Target, an XRE family transcriptional regulator from Selenomonadaceae: MSINIHLLRSCMTYNSLTEEDVRKAIGMDKATFSTRMKDGDFTISQIHKMMRYIPLALEDVCSIFFSDDWGEYK

Starting antibody Fv, with heavy (HC) and light (LC) chains each numbered sequentially: VH: QVQLQQWGAGLLKPSETLSLTCGVYGETYTVLPWSWVRQPPGKRLEWIGEIYLFGFTDYHPSLKSRVTISLDMSKNQFSLNLTSVTAADTAVYFCARLVVVPKYSDNPWGQGTLVTVSS VL: DIQMTQSPSFVSASVGDRVTITCRASQGSDAFLAWYQQKPGKAPKLVIYAGKRLESGVPSRFSGSGSGTEFTLTISSLQPEDFATYYCQHDLLSPSFGQGTKLEIK

Modelled complex:
């Protein structure tokens, strides 16, 4: 599965966070983070950690991590 | 702005349960977590744990077995329970919202509650 | 677990002095570093967040700088109300506080 990577990166930039900042905040090495950004297979705990630093509303979480293949890619 | 006010009993005997409540005023809900922090006399601040709007909690590993943080959304309150207290738990306890970002720049703290565990 | 170490532990200074307080973290990012002021019997007050951003209502004589694992808080010209204890706080994985720096009047 994929995530809305563009929206996630936009949220990071809006909040003046780099991907490196977020990677460190969730305790993930660089190779693994790169893979998770492509496949979207973050744990629930990791998504909660992201919400702590990127103030994502529940709607943003759904749009980034859970609004996958239904309409955007087909 | 957001204001926090806290209450609860401040004098405990060993083995009792510490119970504190924090009321949130001004701002009803946020995606950011609510935290409990303590400060033993003359020592540094120590984070206890936090609770999110939807009830997810995260606790300091050294306290995890004894701590519970709860949320009452109908009253805009969150609470701290710390079981089996000892003299080492004597501290000033604060509720706070520790996370600060440009969009949510408030950093409210409760007034503090001195909790003393007697011998 | 992020270890936070502040130096100096105490500063004796006069009104009008420039004071610098240093905080070292075992690992870190300036995006997650904050500075708090605490007066006796009071809750801490946020001064700087995200390493260098001034909290609303805090005088411009306060500034933060640093990167990597070493961070500084500077007060350019001390005022009587600035005598307090200052804590750095790093919020990577979980919040962690420094041991504090007490700023006393000379």
């Amino acid at each position: 599965m994929s995530i809305n990577i563009h929206l996630l990166r936009s949220c990071m930039t809006y909040n003046s966070l780099t991907e490196e900042d977020v990677r460190k905040a969730i305790g993930m090495d660089k190779a693994t983070f790169s893979t998770r950004m492509k496949d979207g297979d973050f744990t629930i705990s990791q998504i909660h950690k992201m919400m702590r630093y990127i103030p994502l509303a529940l709607e943003d979480v759904c749009s980034i991590f859970f609004s996958d293949d239904w309409g955007e890619y087909k | 702005q957001v204001q926090l006010q806290q209450w609860g009993a401040g004098l405990l005997k060993p083995s009792e349960t510490l119970s504190l409540t924090c009321g949130v005023y001004g701002e009803t809900y946020t995606v950011l977590p609510w935290s409990w922090v303590r400060q033993p006399p003359g020592k540094r601040l120590e984070w206890i744990g936090e609770i999110y709007l939807f009830g997810f909690t995260d606790y300091h590993p050294s306290l995890k077995s004894r701590v519970t943080i709860s949320l009452d959304m109908s009253k805009n309150q969150f609470s701290l329970n710390l079981t089996s207290v000892t003299a080492a738990d004597t501290a000033v306890y604060f509720c706070a919202r520790l996370v600060v970002v440009p969009k949510y720049s408030d950093n409210p703290w409760g007034q503090g509650t001195l909790v003393t565990v007697s011998s | 677990d992020i270890q936070m170490t502040q130096s100096p532990s105490f500063v004796s200074a006069s009104v009008g002095d420039r004071v610098t307080i240093t905080c070292r973290a075992s690992q870190g990012s300036d995006a997650f570093l904050a500075w708090y002021q605490q007066k006796p019997g009071k809750a801490p007050k946020l001064v700087i967040y995200a390493g260098k951003r001034l909290e609303s209502g805090v005088p411009s004589r306060f500034s933060g700088s640093g990167s990597g694992t070493e961070f500084t808080l500077t007060i350019s010209s001390l005022q009587p109300e600035d005598f307090a204890t200052y804590y750095c706080q790093h919020d990577l994985l979980s919040p962690s506080f420094g041991q504090g720096t007490k700023l006393e009047i000379k």

All structures and effects on binding described here are computed, and none is measured.

## Candidate 1

Here HC F56T and LC F32I are examined. HC F56 rests on target H48, and LC F32 on target L17, D21, A25 and Y53. Predicted binding is diminished, and the starting design stays. The complex cannot be modelled reliably; one or both rings may supply packing that smaller side chains cannot.

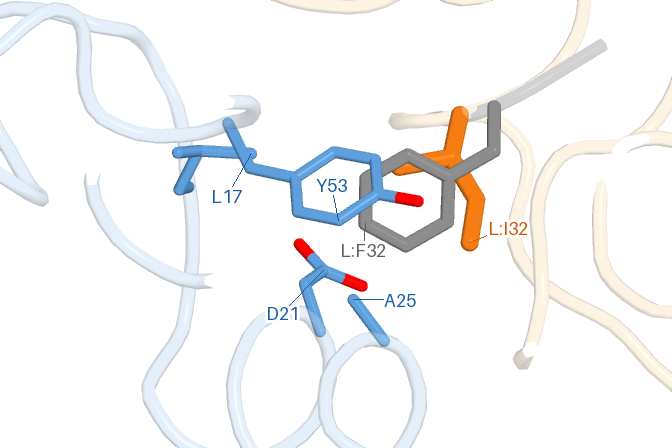
LC F32I is shown with the old side chain gray, the new one orange, and target L17, D21, A25 and Y53 blue. These views use one predicted model apiece and draw its polar contacts as dashes; only those that persist from model to model count as bonds in the text.

## Candidate 2

LC A31F enlarges a residue that grazes target L17 and D21. It seems to diminish predicted affinity and is dropped. No dependable pose emerges, perhaps because a phenyl ring is too bulky here.

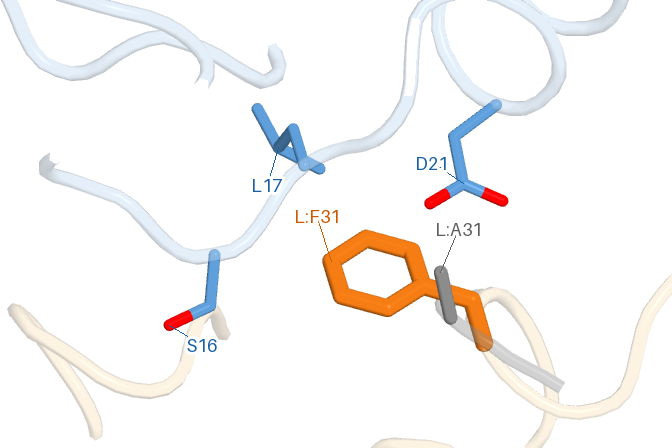
LC A31F beside target S16, L17 and D21.

## Candidate 3

HC F54N replaces a ring lying on target H48, while LC A31N revisits the alanine near target L17 and D21. The predicted effect on binding is neutral, and neither is kept. HC N54 hydrogen-bonds to target H48, and LC N31 packs against both its neighbours, hydrogen-bonding to target D21. The new polar contacts may offset the lost ring.

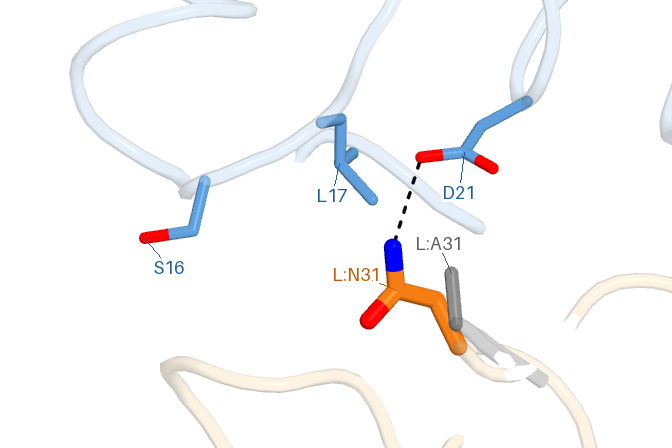
LC A31N beside target S16, L17 and D21.

## Candidate 4

HC V99P alters a CDR-H3 valine that packs against target R52. The variant loses predicted affinity and is set aside. Its placement is uncertain, but proline may distort the loop next to that arginine.

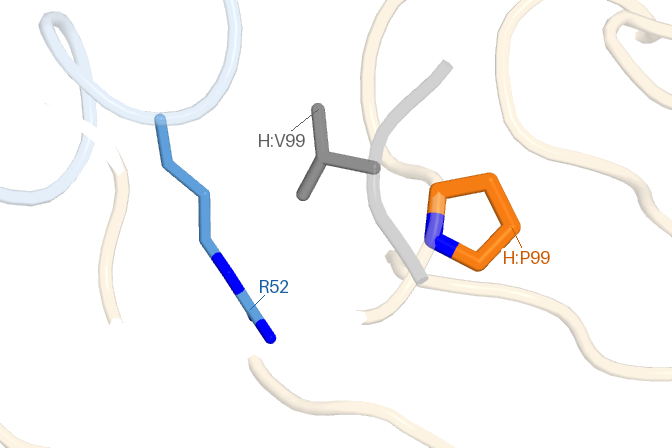
HC V99P with target R52.

## Candidate 5

HC K103G removes a CDR-H3 side chain that only brushes target Y14. Against the target, it makes for a better predicted binder and becomes the best design so far.

HC G103 forms a backbone-to-backbone hydrogen bond with target N15, plausibly because glycine lets the loop settle closer. HC P102 now meets target S16, and HC V31 trades target A57 for V61 and a backbone bond with L56. These gains apparently outweigh losing a salt bridge and a hydrogen bond to target K49.

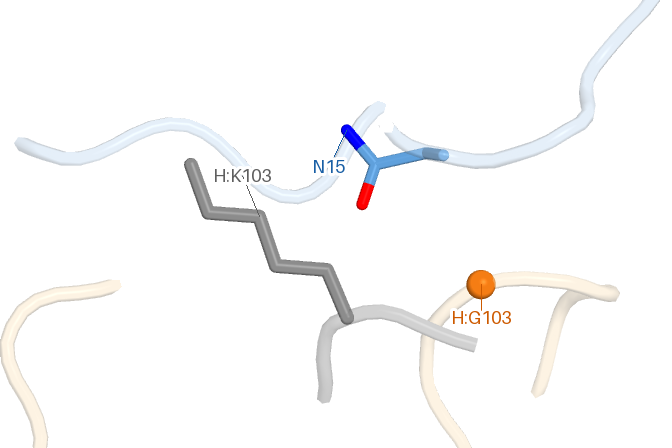
HC K103G near target N15, with the old binder laid onto the new pose.

## Candidate 6

Logged HC P102D and LC F32I. The proline lies on target S16 and L17, and the phenylalanine on target L17, D21, A25 and Y53. Predicted affinity: greatly worsened, so both are dropped. There is no reliable pose to inspect. Both swaps may strip nonpolar cover from target L17.

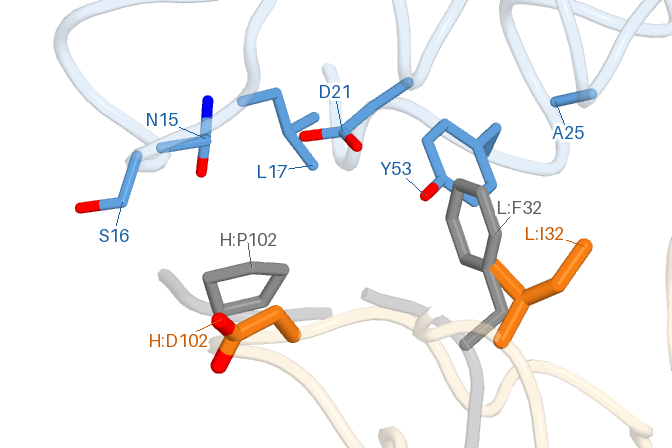
LC F32I and HC P102D among target S16, L17, D21, A25 and Y53.

## Candidate 7

Here HC E50W and LC G28Y are examined. HC E50 forms a salt bridge with target R52, and the LC G28 backbone hydrogen-bonds to target K24. Predicted binding is sharply diminished, and the pair is rejected. No convincing complex results. Replacing the arginine's acidic partner with a bulky ring is a plausible cause, though losing the glycine could also matter.

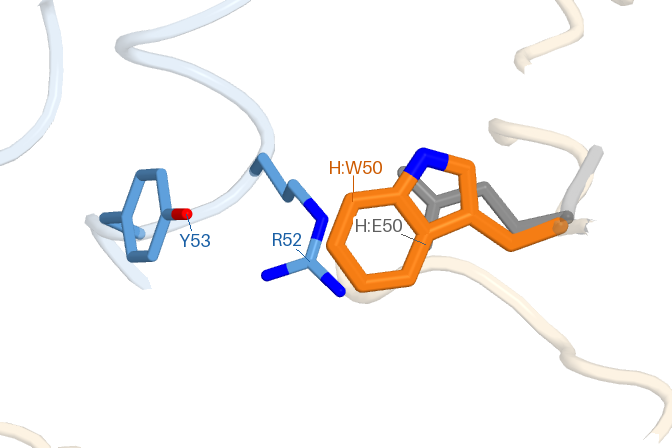
HC E50W by target R52 and Y53, with the variant laid onto the earlier design's pose.

## Candidate 8

LC F32W enlarges the ring on target L17, D21, A25 and Y53, and LC L93V changes a residue whose backbone bonds to target Y53. Together they seem to diminish predicted affinity and are not kept.

Tryptophan retains all four neighbours, and LC V93 adds backbone bonds to target A25 and K49. However, HC V31, L32 and F54 lose contacts with target L56, P55 and M51, respectively. Gains on the light chain may come at the cost of heavy-chain fit.

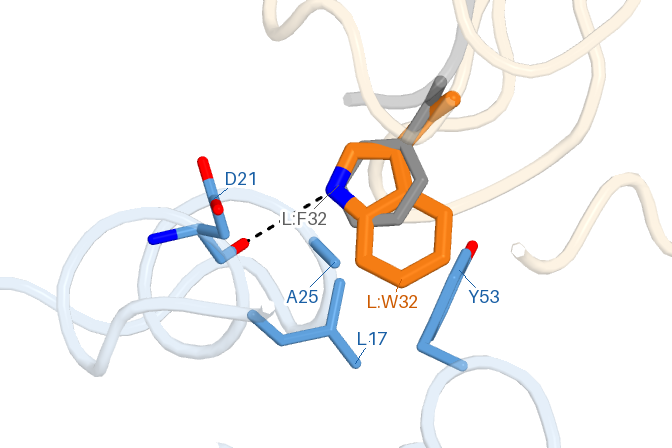
LC F32W against target L17, D21, A25 and Y53.

## Candidate 9

HC E50T and LC D91L remove both acids that form salt bridges with target R52. The predicted effect on binding is negative, so the acids stay. HC T50 makes no lasting contact, and LC L91 only skims target Y53. HC D58 takes up a bridge to the arginine, but this apparently cannot replace the original pair, and HC V31 also loses target L56 and V61.

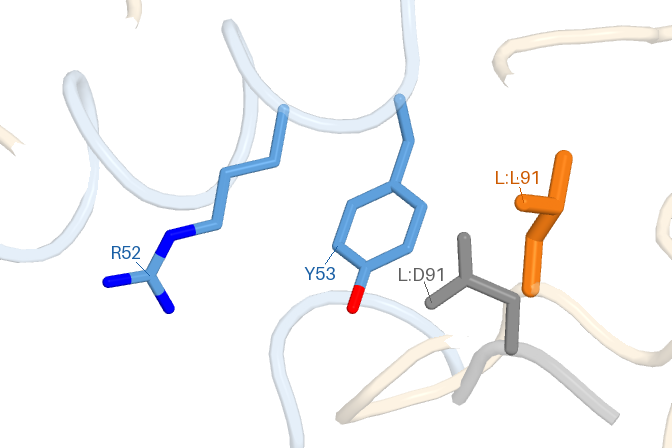
LC D91L with target R52 and Y53.

## Candidate 10

HC P102R replaces the proline on target S16 and L17, and LC P95Q the one on target R52. The variant loses predicted affinity and is discarded. HC R102 hydrogen-bonds to the target S16 backbone, and LC Q95 to target R52. Yet the bond from HC G103 to target N15 disappears, suggesting that HC P102 helps shape that loop.

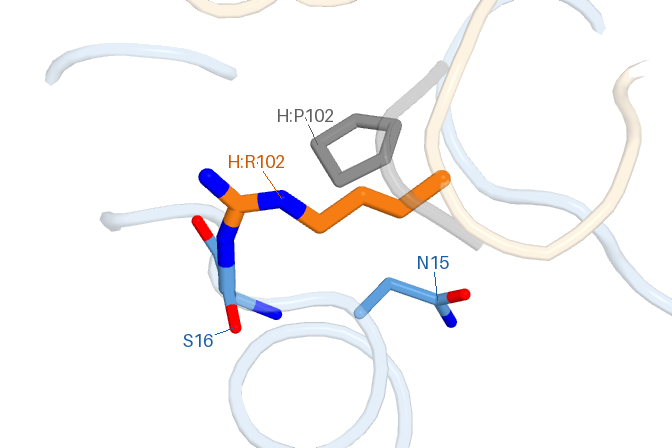
HC P102R near target N15 and S16, with the old binder laid onto the new pose.

## Candidate 11

HC F56I changes the ring on target H48, and LC S94Q a serine in slight contact with target Y53. In the prediction they make for an essentially unchanged binder, and neither is carried forward. Both new residues repeat the old contacts, so a branched hydrophobic side chain seems adequate beside the histidine.

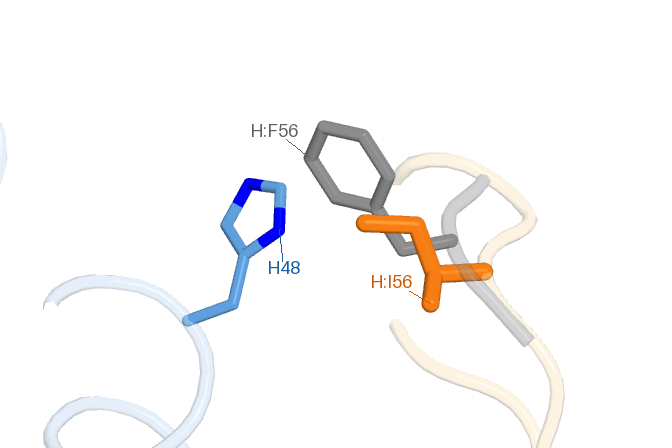
HC F56I against target H48.

## Candidate 12

Logged HC T30V and LC F32E. The threonine sits on target P55, and the phenylalanine on target L17, D21, A25 and Y53. Predicted affinity: much worsened, and both are dropped. The pose is unresolved. A likely culprit is glutamate on a largely nonpolar patch beside the acidic target D21, although the swaps are not tested separately.

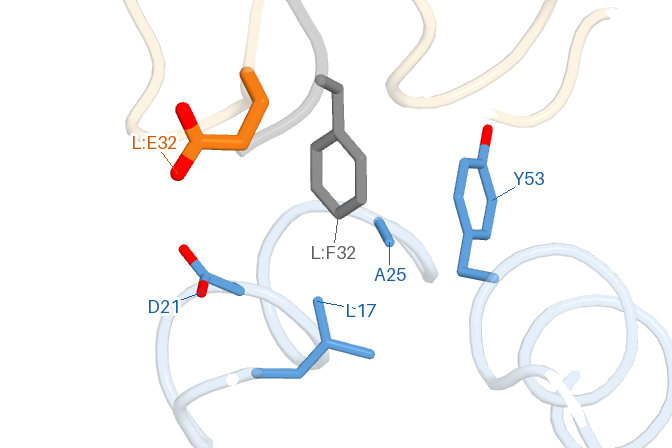
LC F32E by target L17, D21, A25 and Y53, with the variant laid onto the earlier design's pose.

## Candidate 13

Here HC P102R and LC D91N are examined, replacing the proline on target S16 and L17 and an acid paired with target R52. Predicted binding is diminished, and neither is kept. LC N91 still hydrogen-bonds to the arginine but lacks the charge for a salt bridge. HC R102 merely grazes target Y14 and N15, and HC G103 again loses its backbone bond. Either loss could contribute.

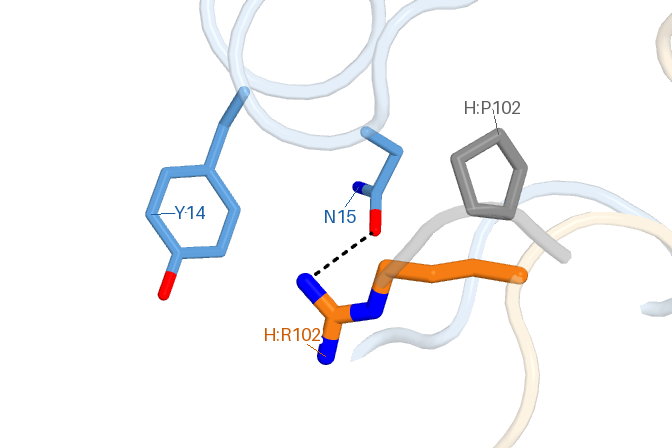
HC P102R near target Y14 and N15, with the old binder laid onto the new pose.

## Candidate 14

HC L32I reshapes a leucine touching target R52 and P55, and HC F56Y adds a hydroxyl to the ring on target H48. The pair seems to diminish predicted affinity and is set aside. HC Y56 gains a hydrogen bond to target S45, but HC I32 only brushes target M51, and backbone bonds to target L56, N15 and K24 vanish. Isoleucine's branching close to the backbone may unseat CDR-H1.

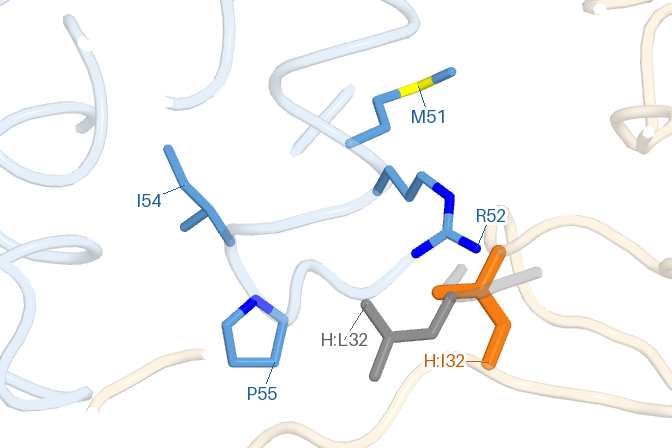
HC L32I among target M51, R52, I54 and P55.

## Candidate 15

HC Y52N shrinks a residue lying on target H48 and R52, alongside HC F56Y, also at target H48. The predicted effect on binding is strongly positive, and both swaps join HC K103G in the best design so far.

HC N52 hydrogen-bonds to target H48, while HC Y56 stays on that histidine and bonds to target S45. HC F54 also settles onto the histidine, and LC L93 gains a backbone bond with target A25. The smaller asparagine may let CDR-H2 fit more closely. Since HC F56Y also appears in the previous candidate, its presence alone does not ensure a gain.

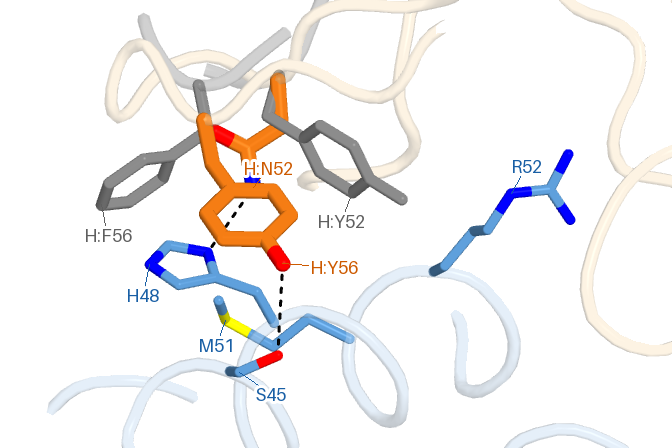
HC Y52N and F56Y around target S45, H48, M51 and R52.

## Candidate 16

LC L92F and L93P change adjacent CDR-L3 leucines. The first touches target K24 and A25; the second touches target I26 and bonds through its backbone to target A25 and Y53. The variant roughly keeps its predicted affinity and is not adopted. LC F92 adds packing with target Y53, while proline, lacking an amide hydrogen, loses the bond to target A25. A few nearby contacts also go, so gains and losses may cancel.

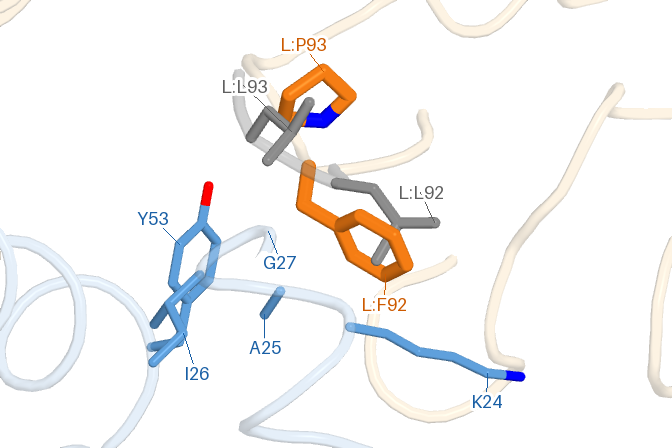
LC L92F and L93P beside target K24, A25, I26 and Y53.

## Candidate 17

HC Y29K changes a residue at the fringe of target L56 and A57, and LC L93G removes the side chain on target I26. Against the target, they make for a better predicted binder, and both are carried forward.

HC K29 remains peripheral, and LC G93 keeps the backbone bonds to target A25 and Y53. LC D91 loses its backbone bond to target Y53, and LC P95 its packing with target R52. These contacts do not explain the improvement.

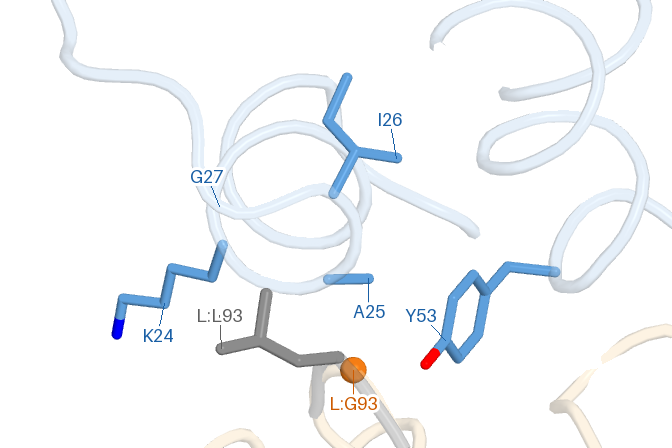
LC L93G beside target K24, A25, I26 and Y53.

## Candidate 18

Logged LC F32V and D91Y. The phenylalanine spans target L17, D21, A25 and Y53, and the aspartate engages target R52 and Y53. Predicted affinity: worsened, so neither is kept. LC V32 reaches only target Y53, and LC Y91 lies against target R52 and Y53 without a salt bridge. Reduced coverage and lost charge pairing are both plausible causes.

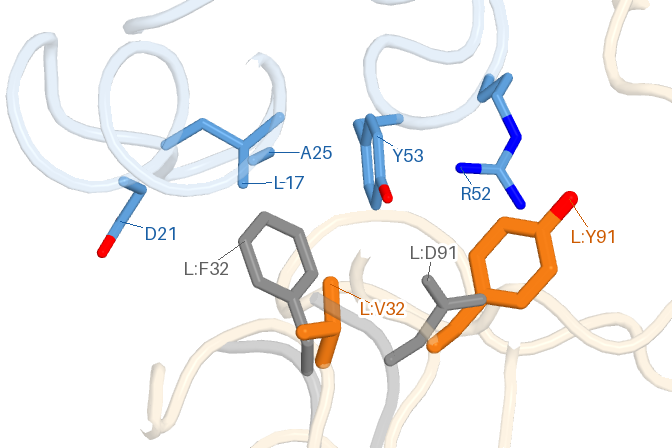
LC F32V and D91Y with target L17, D21, A25, R52 and Y53.

## Final design

The overall best is candidate 17, carrying HC Y29K, Y52N, F56Y and K103G with LC L93G. It is predicted to bind far better than the start, with a confidently modelled interface.

Final sequence: VH: QVQLQQWGAGLLKPSETLSLTCGVYGETKTVLPWSWVRQPPGKRLEWIGEINLFGYTDYHPSLKSRVTISLDMSKNQFSLNLTSVTAADTAVYFCARLVVVPGYSDNPWGQGTLVTVSS VL: DIQMTQSPSFVSASVGDRVTITCRASQGSDAFLAWYQQKPGKAPKLVIYAGKRLESGVPSRFSGSGSGTEFTLTISSLQPEDFATYYCQHDLGSPSFGQGTKLEIK

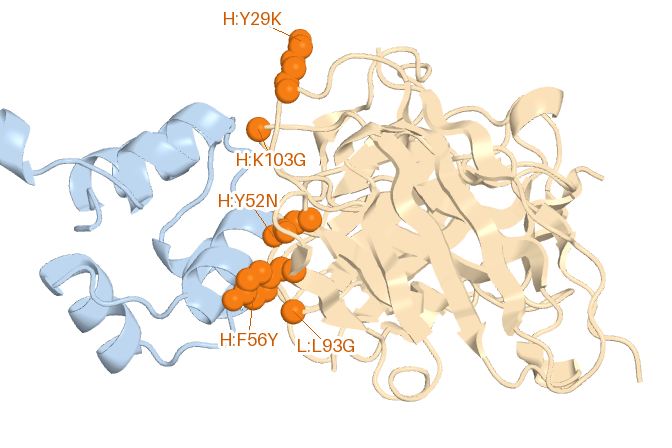
The whole final complex, with the target pale blue, the binder pale orange and side chains that differ from the start as orange spheres.

## What the target wants

The predictions favor two acids, HC E50 and LC D91, paired with target R52, with nonpolar HC L32, P33 and V99 packed around it. They also favor phenylalanine at LC 32, spanning target L17, D21, A25 and Y53. At target H48, the preferred combination is a small hydrogen-bonding asparagine at HC 52 with tyrosine at HC 56. Nearby, hydrophobic HC V31 and F54 cover target M51, L58 and V61.

Backbone hydrogen bonds also carry the modelled interface: HC V31 to target L56, HC G103 to target N15, and LC G93 to target A25. Glycine suits the last two positions, with proline retained at HC 102.

The predictions argue against removing the acids, replacing LC F32 with smaller, larger or charged residues, charging HC 102, or placing proline at HC 99 or phenylalanine at LC 31. Only the last two warnings rest on single swaps; the others are inferred from pairs.